Researcher: The target is a YwqK family antitoxin from Mucilaginibacter.

Target sequence: MGLIVTYDDVQQRGTDSGGGIIYYYKGFPLTGMIRETVDGIVVGESEFTDGHIGGVQRLFYSSGQIEEEYTIWFNKLEGTFTEWDKNGNVTSQTYWKNGVQIG

Starting binder: QKFEKYEKEYEVDGVKYKLESFLLIYKPEDSDDPDDFLFQFNIKRLFVDGKRMPWLLSNAGVLFVISKNLEDAEIELKKKVEKIHEYLKENQ

Backbone model:
Amino acid sequence: MGLIVTYDDVQQRGTDSGGGIIYYYKGFPLTGMIRETVDGIVVGESEFTDGHIGGVQRLFYSSGQIEEEYTIWFNKLEGTFTEWDKNGNVTSQTYWKNGVQIG
Amino acid sequence: QKFEKYEKEYEVDGVKYKLESFLLIYKPEDSDDPDDFLFQFNIKRLFVDGKRMPWLLSNAGVLFVISKNLEDAEIELKKKVEKIHEYLKENQ
Repeated sequence: MGLIVTYDDVQQRGTDSGGGIIYYYKGFPLTGMIRETVDGIVVGESEFTDGHIGGVQRLFYSSGQIEEEYTIWFNKLEGTFTEWDKNGNVTSQTYWKNGVQIG
Repeated sequence: QKFEKYEKEYEVDGVKYKLESFLLIYKPEDSDDPDDFLFQFNIKRLFVDGKRMPWLLSNAGVLFVISKNLEDAEIELKKKVEKIHEYLKENQ
């Protein structure tokens, strides 16, 4: 786990071809995690690589229980997409290659 | 920064979509206008006729929409929903 920042810590520097925002941190393209909070509660995490969204993405219930976790590269799902219920039980797990479901 | 929950429903060809987003409101870095704000919608949940679906289905969606007002944001969000709709038609 590398750098963890919030949206207050980064600067927007345009958009990429997928329509996502390019972020910079201290003058360099962001490689790290943006942690999203609502009323002091972490509700999401989005990994960026060289300023572009890419890597692990997480969503949390307000209780702090993980709700979703997946990986994206070039705006395409890659690897495992996992969903949990509010009690921490896995309710879905699917497998993706280059944006196409393979399991 | 101040995140708010935001949700909106859409209908395309009789299919109902619901998007749940976190809305971030902020001032552009180099703005000269004290009333110049941006609305950033971080899209988190998609429902298709009530069924939870992944938002990033292939290249159909993006994680963010940025707009100077909610009306423009709705137009852009609907365009993204229309892309999801076309993807689902081709793959279901």

Modeller: All structures and binding effects here are predictions, so experiments might show something different.

Researcher: What does isoleucine in place of the binder's Gln1 do? That terminal glutamine rests against target Asp8.

Modeller: It is predicted to boost binding and is carried forward. Ile1 touches target Tyr7 and Asp8, and its backbone hydrogen-bonds to Asp8. A hydrophobic side chain probably suits the tyrosine ring.

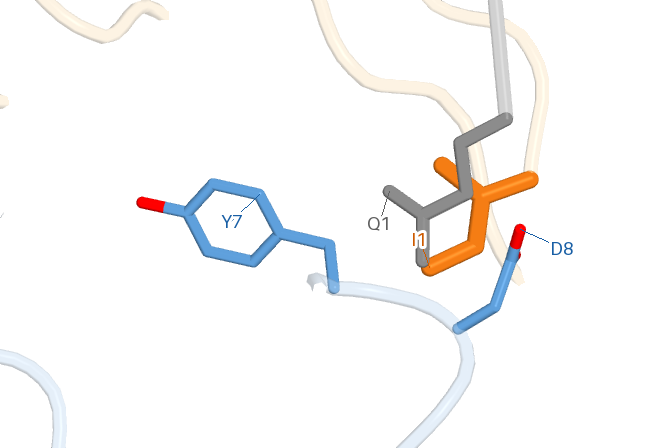
Isoleucine (orange) in place of Gln1 (gray), with target Tyr7 and Asp8 in blue. The close-ups each come from a single predicted structure, whose polar contacts are dashed; the description keeps to bonds found in a majority of the models.

Researcher: And leucine in place of Gln40, which touches target Ile21 and hydrogen-bonds to Tyr23 from the binder's third strand?

Modeller: Against the best design so far, that is computed to be unfavorable. Leucine still meets Ile21, but its side chain cannot hydrogen-bond, and new contacts elsewhere apparently fail to compensate.

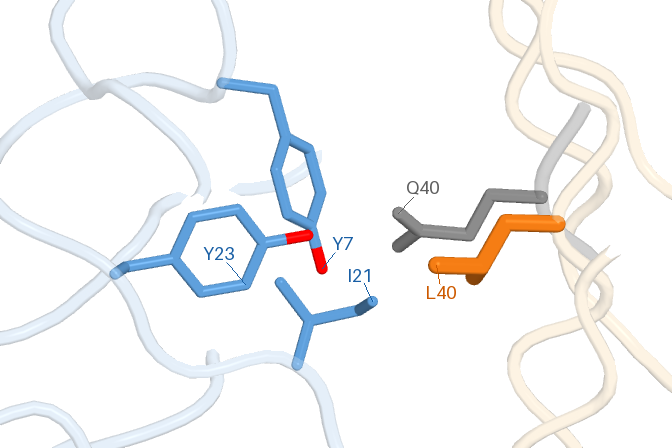
Leucine in place of Gln40, with target Tyr7, Ile21 and Tyr23.

Researcher: Binder Lys8, in the first strand, has no lasting target contact. What about glutamine in its place?

Modeller: Predicted binding diminishes. Gln8 has no lasting contact either, yet the binder shifts and its Ile1 leaves target Asp8. The contacts don't explain why.

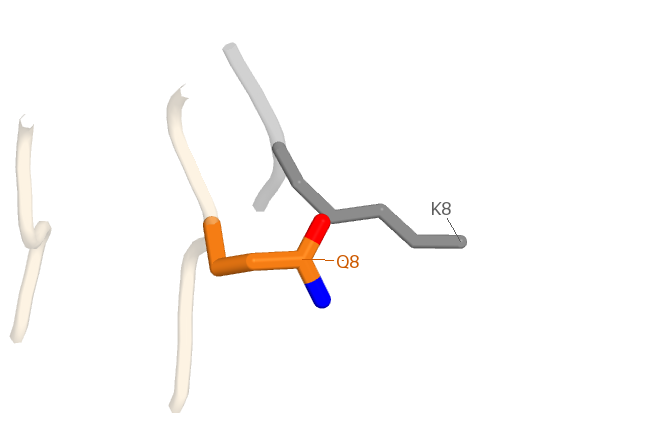
Glutamine in place of Lys8, with no target residue nearby.

Researcher: How does tryptophan in place of Asn59 fare? That helix residue hydrogen-bonds to the backbone of target Gly99.

Modeller: Predicted binding is about the same, and Asn59 stays. Tryptophan finds no steady partner, which suggests that the hydrogen bond contributes little.

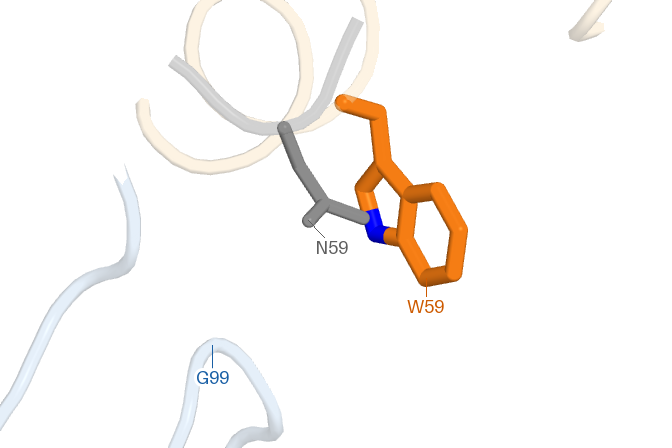
Tryptophan in place of Asn59 near target Gly99, with the old binder overlaid on the new pose.

Researcher: What about asparagine in place of Phe3, whose ring extends from the first strand onto target Tyr7, Glu36 and Val38?

Modeller: The substitution is computed to be roughly neutral, so Phe3 remains. Asn3 touches Val38 and hydrogen-bonds to the backbone of target Thr37. Together with contacts gained elsewhere, that may offset the missing ring.

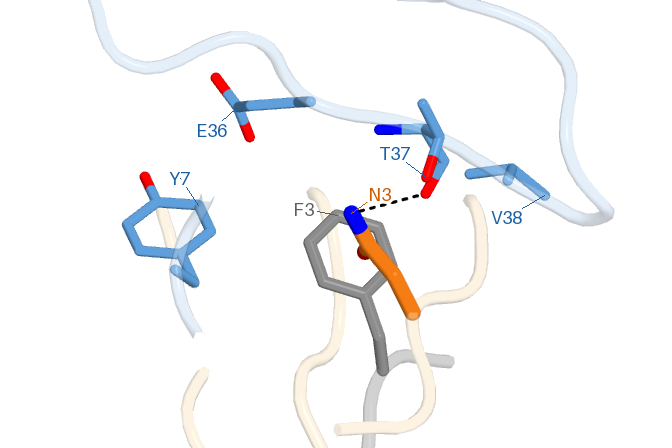
Asparagine in place of Phe3, with target Tyr7, Glu36, Thr37 and Val38.

Researcher: In the binder's second strand, Tyr26 leans on target Gln12. What happens with threonine in its place?

Modeller: That is predicted to diminish binding. Thr26 hydrogen-bonds to Gln12, but binder Ile1 loses its backbone bond to target Asp8. The ring's broad surface may be worth more than the polar contact.

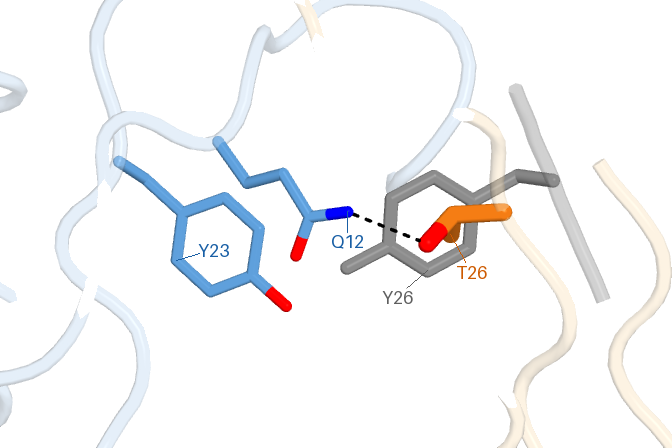
Threonine in place of Tyr26, with target Gln12 and Tyr23.

Researcher: And serine in place of Phe64, which covers target Gly20, Ile21 and Ile53 from the fourth strand?

Modeller: Computed binding hardly changes, and Phe64 is retained. Serine still touches Ile21 and hydrogen-bonds to the backbone of target Gly19 through both its hydroxyl and its own backbone. Those bonds plausibly replace the lost packing.

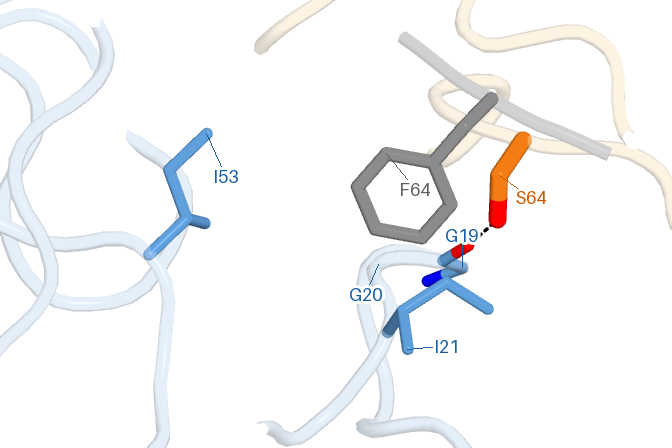
Serine in place of Phe64, with target Gly19, Gly20, Ile21 and Ile53.

Researcher: Back beside target Gln12, what does asparagine in place of Tyr26 do?

Modeller: It is computed to be unfavorable. Asn26 only grazes Gln12, and binder Ile1 again loses its hydrogen bond to target Asp8. As with threonine, a small polar group seems a poor substitute for the ring.

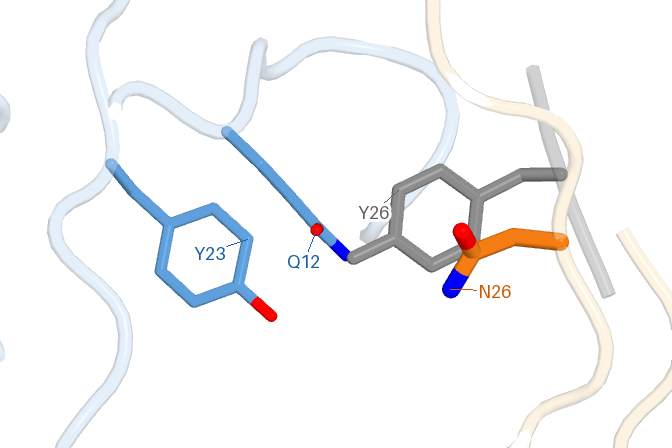
Asparagine in place of Tyr26, with target Gln12 and Tyr23.

Researcher: What about alanine in place of Phe64, over target Gly20, Ile21 and Ile53?

Modeller: This variant is predicted to diminish binding sharply. Alanine reaches only Ile21, and the binder shifts, trading contacts elsewhere. The likely problem is that alanine offers neither phenylalanine's surface nor serine's hydroxyl.

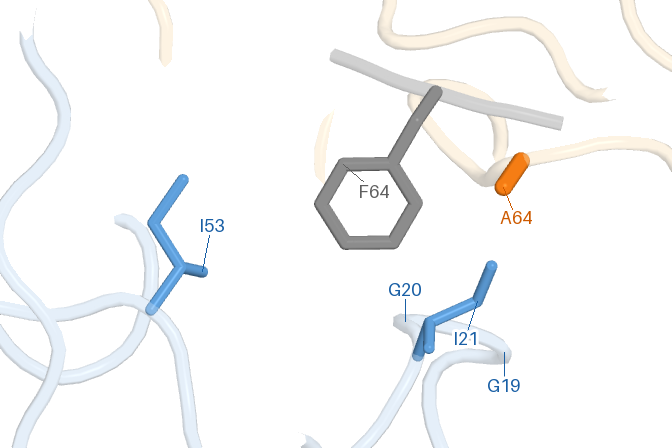
Alanine in place of Phe64, with target Gly19, Gly20, Ile21 and Ile53.

Researcher: And glycine in place of Gln40, the partner of target Ile21 and Tyr23?

Modeller: The computed effect is strongly unfavorable. Gly40 holds neither contact, the pose moves, and binder Arg45 leaves target Leu59. Leucine at least preserved the packing, whereas glycine removes it and may also loosen the strand.

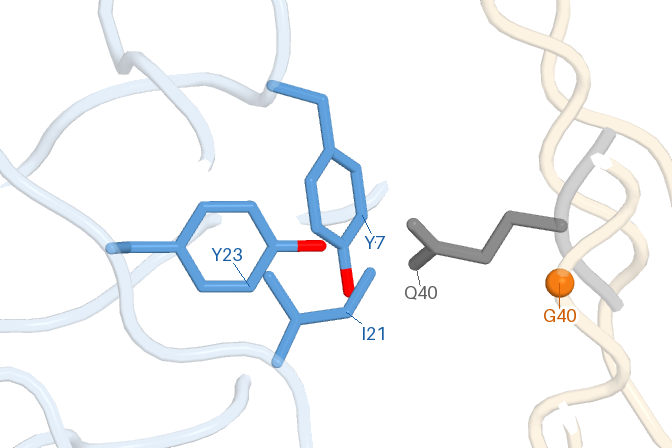
Glycine in place of Gln40, with target Tyr7, Ile21 and Tyr23.

Researcher: Arg52, in a binder loop, forms salt bridges with target Glu67 and Glu68. How does tyrosine do in its place?

Modeller: Binding is predicted to diminish. Tyr52 hydrogen-bonds to Glu68 and lies against target Phe81 and Glu83, but this acidic patch probably prefers a positive charge.

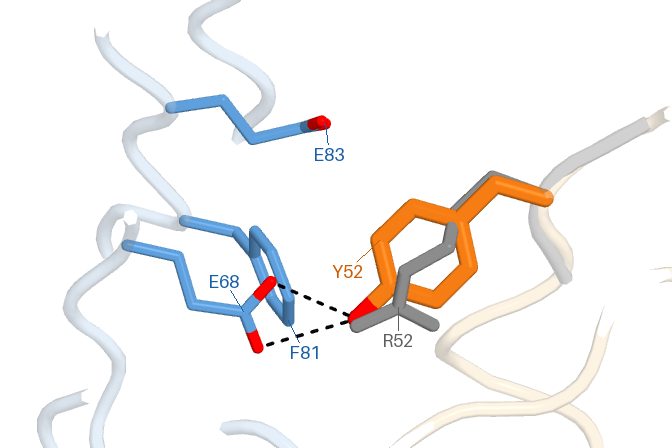
Tyrosine in place of Arg52 near target Glu68, Phe81 and Glu83, with the old binder overlaid on the new pose.

Researcher: What about asparagine in place of Ile66, a fourth-strand residue nestled against target Ile21?

Modeller: That is computed to be unfavorable. Asn66 hydrogen-bonds to the backbone of target Gly19 instead. Other contacts rearrange, with binder Ile1 releasing target Asp8 and binder Asn42 losing its bond to target Tyr7. The hydrophobic contact may help keep the binder aligned.

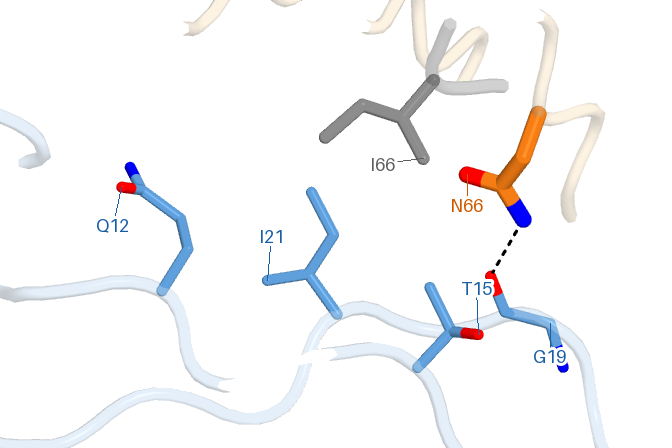
Asparagine in place of Ile66, with target Gln12, Thr15, Gly19 and Ile21.

Researcher: And tryptophan in place of Ile66, at that same contact with target Ile21?

Modeller: Predicted binding diminishes greatly. Trp66 makes no stable target contact, the binder moves, and its Ile1 loses target Asp8. Hydrophobicity alone seems insufficient, as the large ring probably cannot fit where isoleucine does.

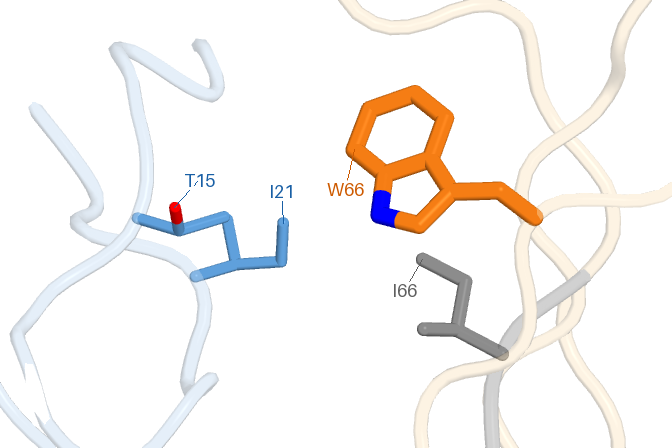
Tryptophan in place of Ile66 near target Thr15 and Ile21, with the old binder overlaid on the new pose.

Researcher: Binder Leu38, in the third strand, just brushes target Gln12. What does serine in its place do?

Modeller: It is computed to be unfavorable. Ser38 has no steady target partner, and binder Ile1 loses its hydrogen bond to target Asp8. Leucine may support the binder's own sheet, since its faint target contact explains little.

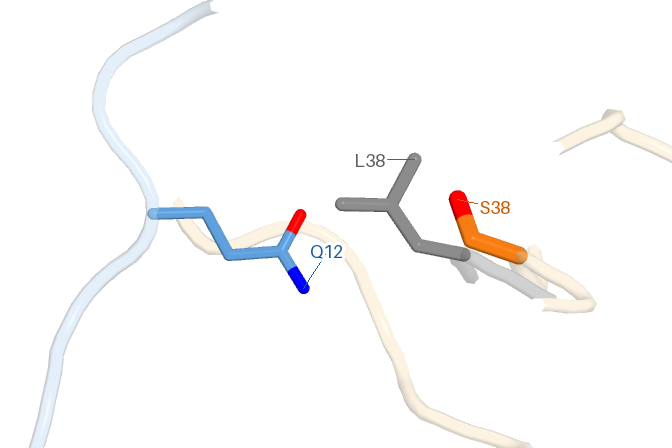
Serine in place of Leu38, with target Gln12.

Researcher: What about glycine in place of Trp55, a loop residue lying against target Phe81 and Trp96?

Modeller: This is predicted to boost binding, and it joins Ile1 in the best design so far. Gly55 only skims target Leu77 and Trp96, but binder Pro54 now meets Trp96 and binder Ser58 settles against target Asn75. Removing the bulk may let these neighbors approach.

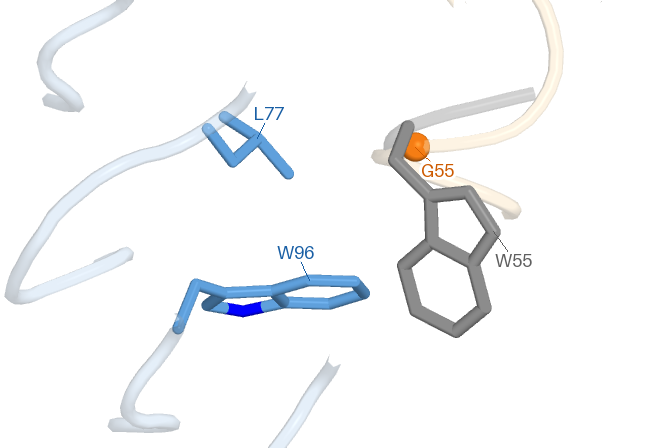
Glycine in place of Trp55 near target Leu77 and Trp96, with the old binder overlaid on the new pose.

Researcher: How about tyrosine in place of Phe22, which contacts target Glu36, Val43 and Leu59 from the second strand?

Modeller: The prediction is unfavorable. Tyr22 retains only Val43, perhaps because its added hydroxyl is hard to accommodate in this partly hydrophobic spot.

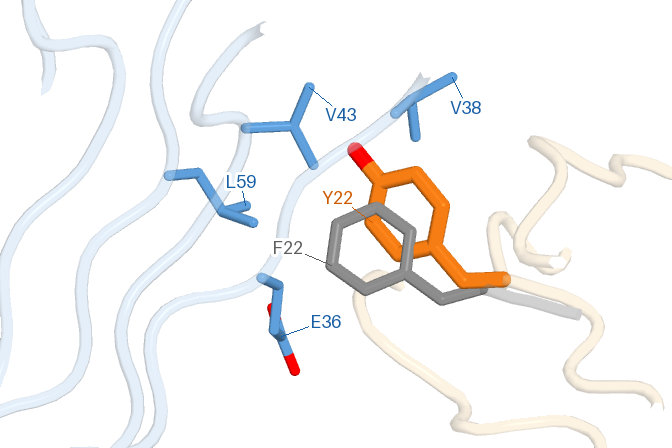
Tyrosine in place of Phe22, with target Glu36, Val38, Val43 and Leu59.

Researcher: Ser58, in the binder's helix, touches target Asn75 and hydrogen-bonds to its backbone. What happens with glutamine in its place?

Modeller: The substitution is computed to be favorable and is kept. Gln58 still touches Asn75, now hydrogen-bonding through its own backbone, and also reaches target Ile72. The longer side chain likely adds useful packing.

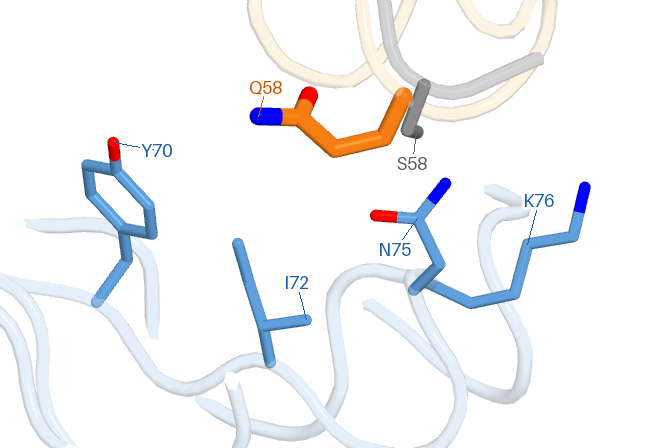
Glutamine in place of Ser58, with target Tyr70, Ile72, Asn75 and Lys76.

Researcher: And tyrosine in place of Gly55, which has only a glancing contact with target Leu77?

Modeller: That is predicted to diminish binding. Tyr55 rests on target Trp96, but binder Gln58 loses target Ile72. As with tryptophan, an aromatic ring here seems to obstruct its neighbors.

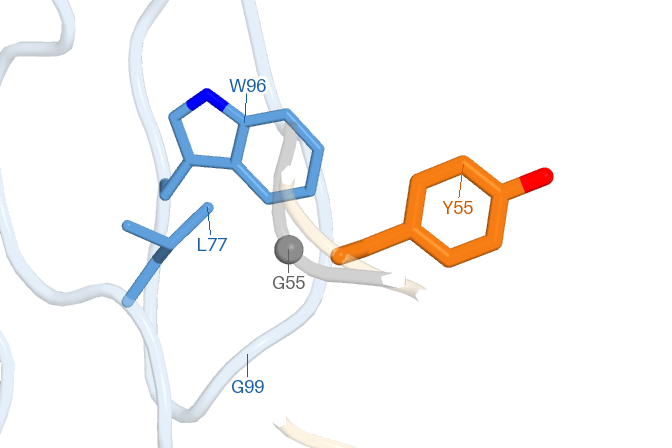
Tyrosine in place of Gly55, with target Leu77, Trp96 and Gly99.

Researcher: Which variant is best overall?

Modeller: The one with isoleucine in place of Gln1, glycine in place of Trp55 and glutamine in place of Ser58. It is computed to be far more favorable than the start, with a confidently predicted interface.

Its sequence: IKFEKYEKEYEVDGVKYKLESFLLIYKPEDSDDPDDFLFQFNIKRLFVDGKRMPGLLQNAGVLFVISKNLEDAEIELKKKVEKIHEYLKENQ

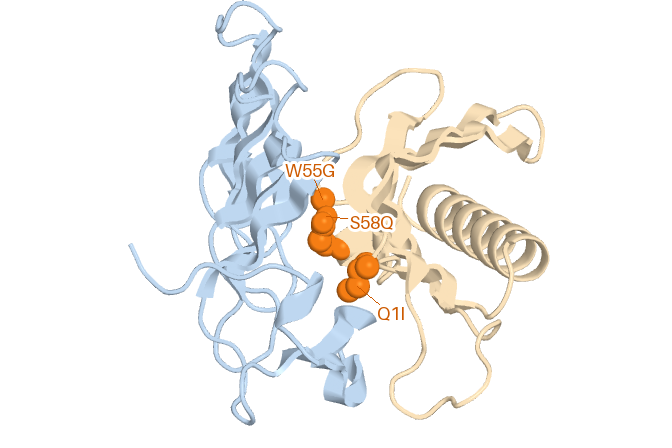
The final complex, with the target in pale blue, the binder in pale orange and side chains that differ from the start as orange spheres.

Researcher: What does this target want from a binder?

Modeller: Along the binder's strands, the predictions favor closely fitted side chains: Phe22 against target Val43 and Leu59, a ring at 26 beside target Gln12, hydrogen-bonding Gln40 at target Tyr23, and medium-sized hydrophobic residues at 38 and 66. Binder positions 3 and 64 accept either phenylalanine or a polar residue that bonds to the target backbone, asparagine and serine respectively.

Outside the strands, they favor hydrophobic Ile1 on target Tyr7, positively charged Arg52 by target Glu68, and Gln58 reaching target Ile72. Glycine at 55 appears to leave room for binder Pro54 against target Trp96.

They disfavor large rings at binder positions 55 and 66, an added hydroxyl at 22, and loss of the charged residues at 8 and 52. The largest predicted penalties come from glycine at 40, alanine at 64 and tryptophan at 66, each of which loses local contacts and shifts the binder on the target.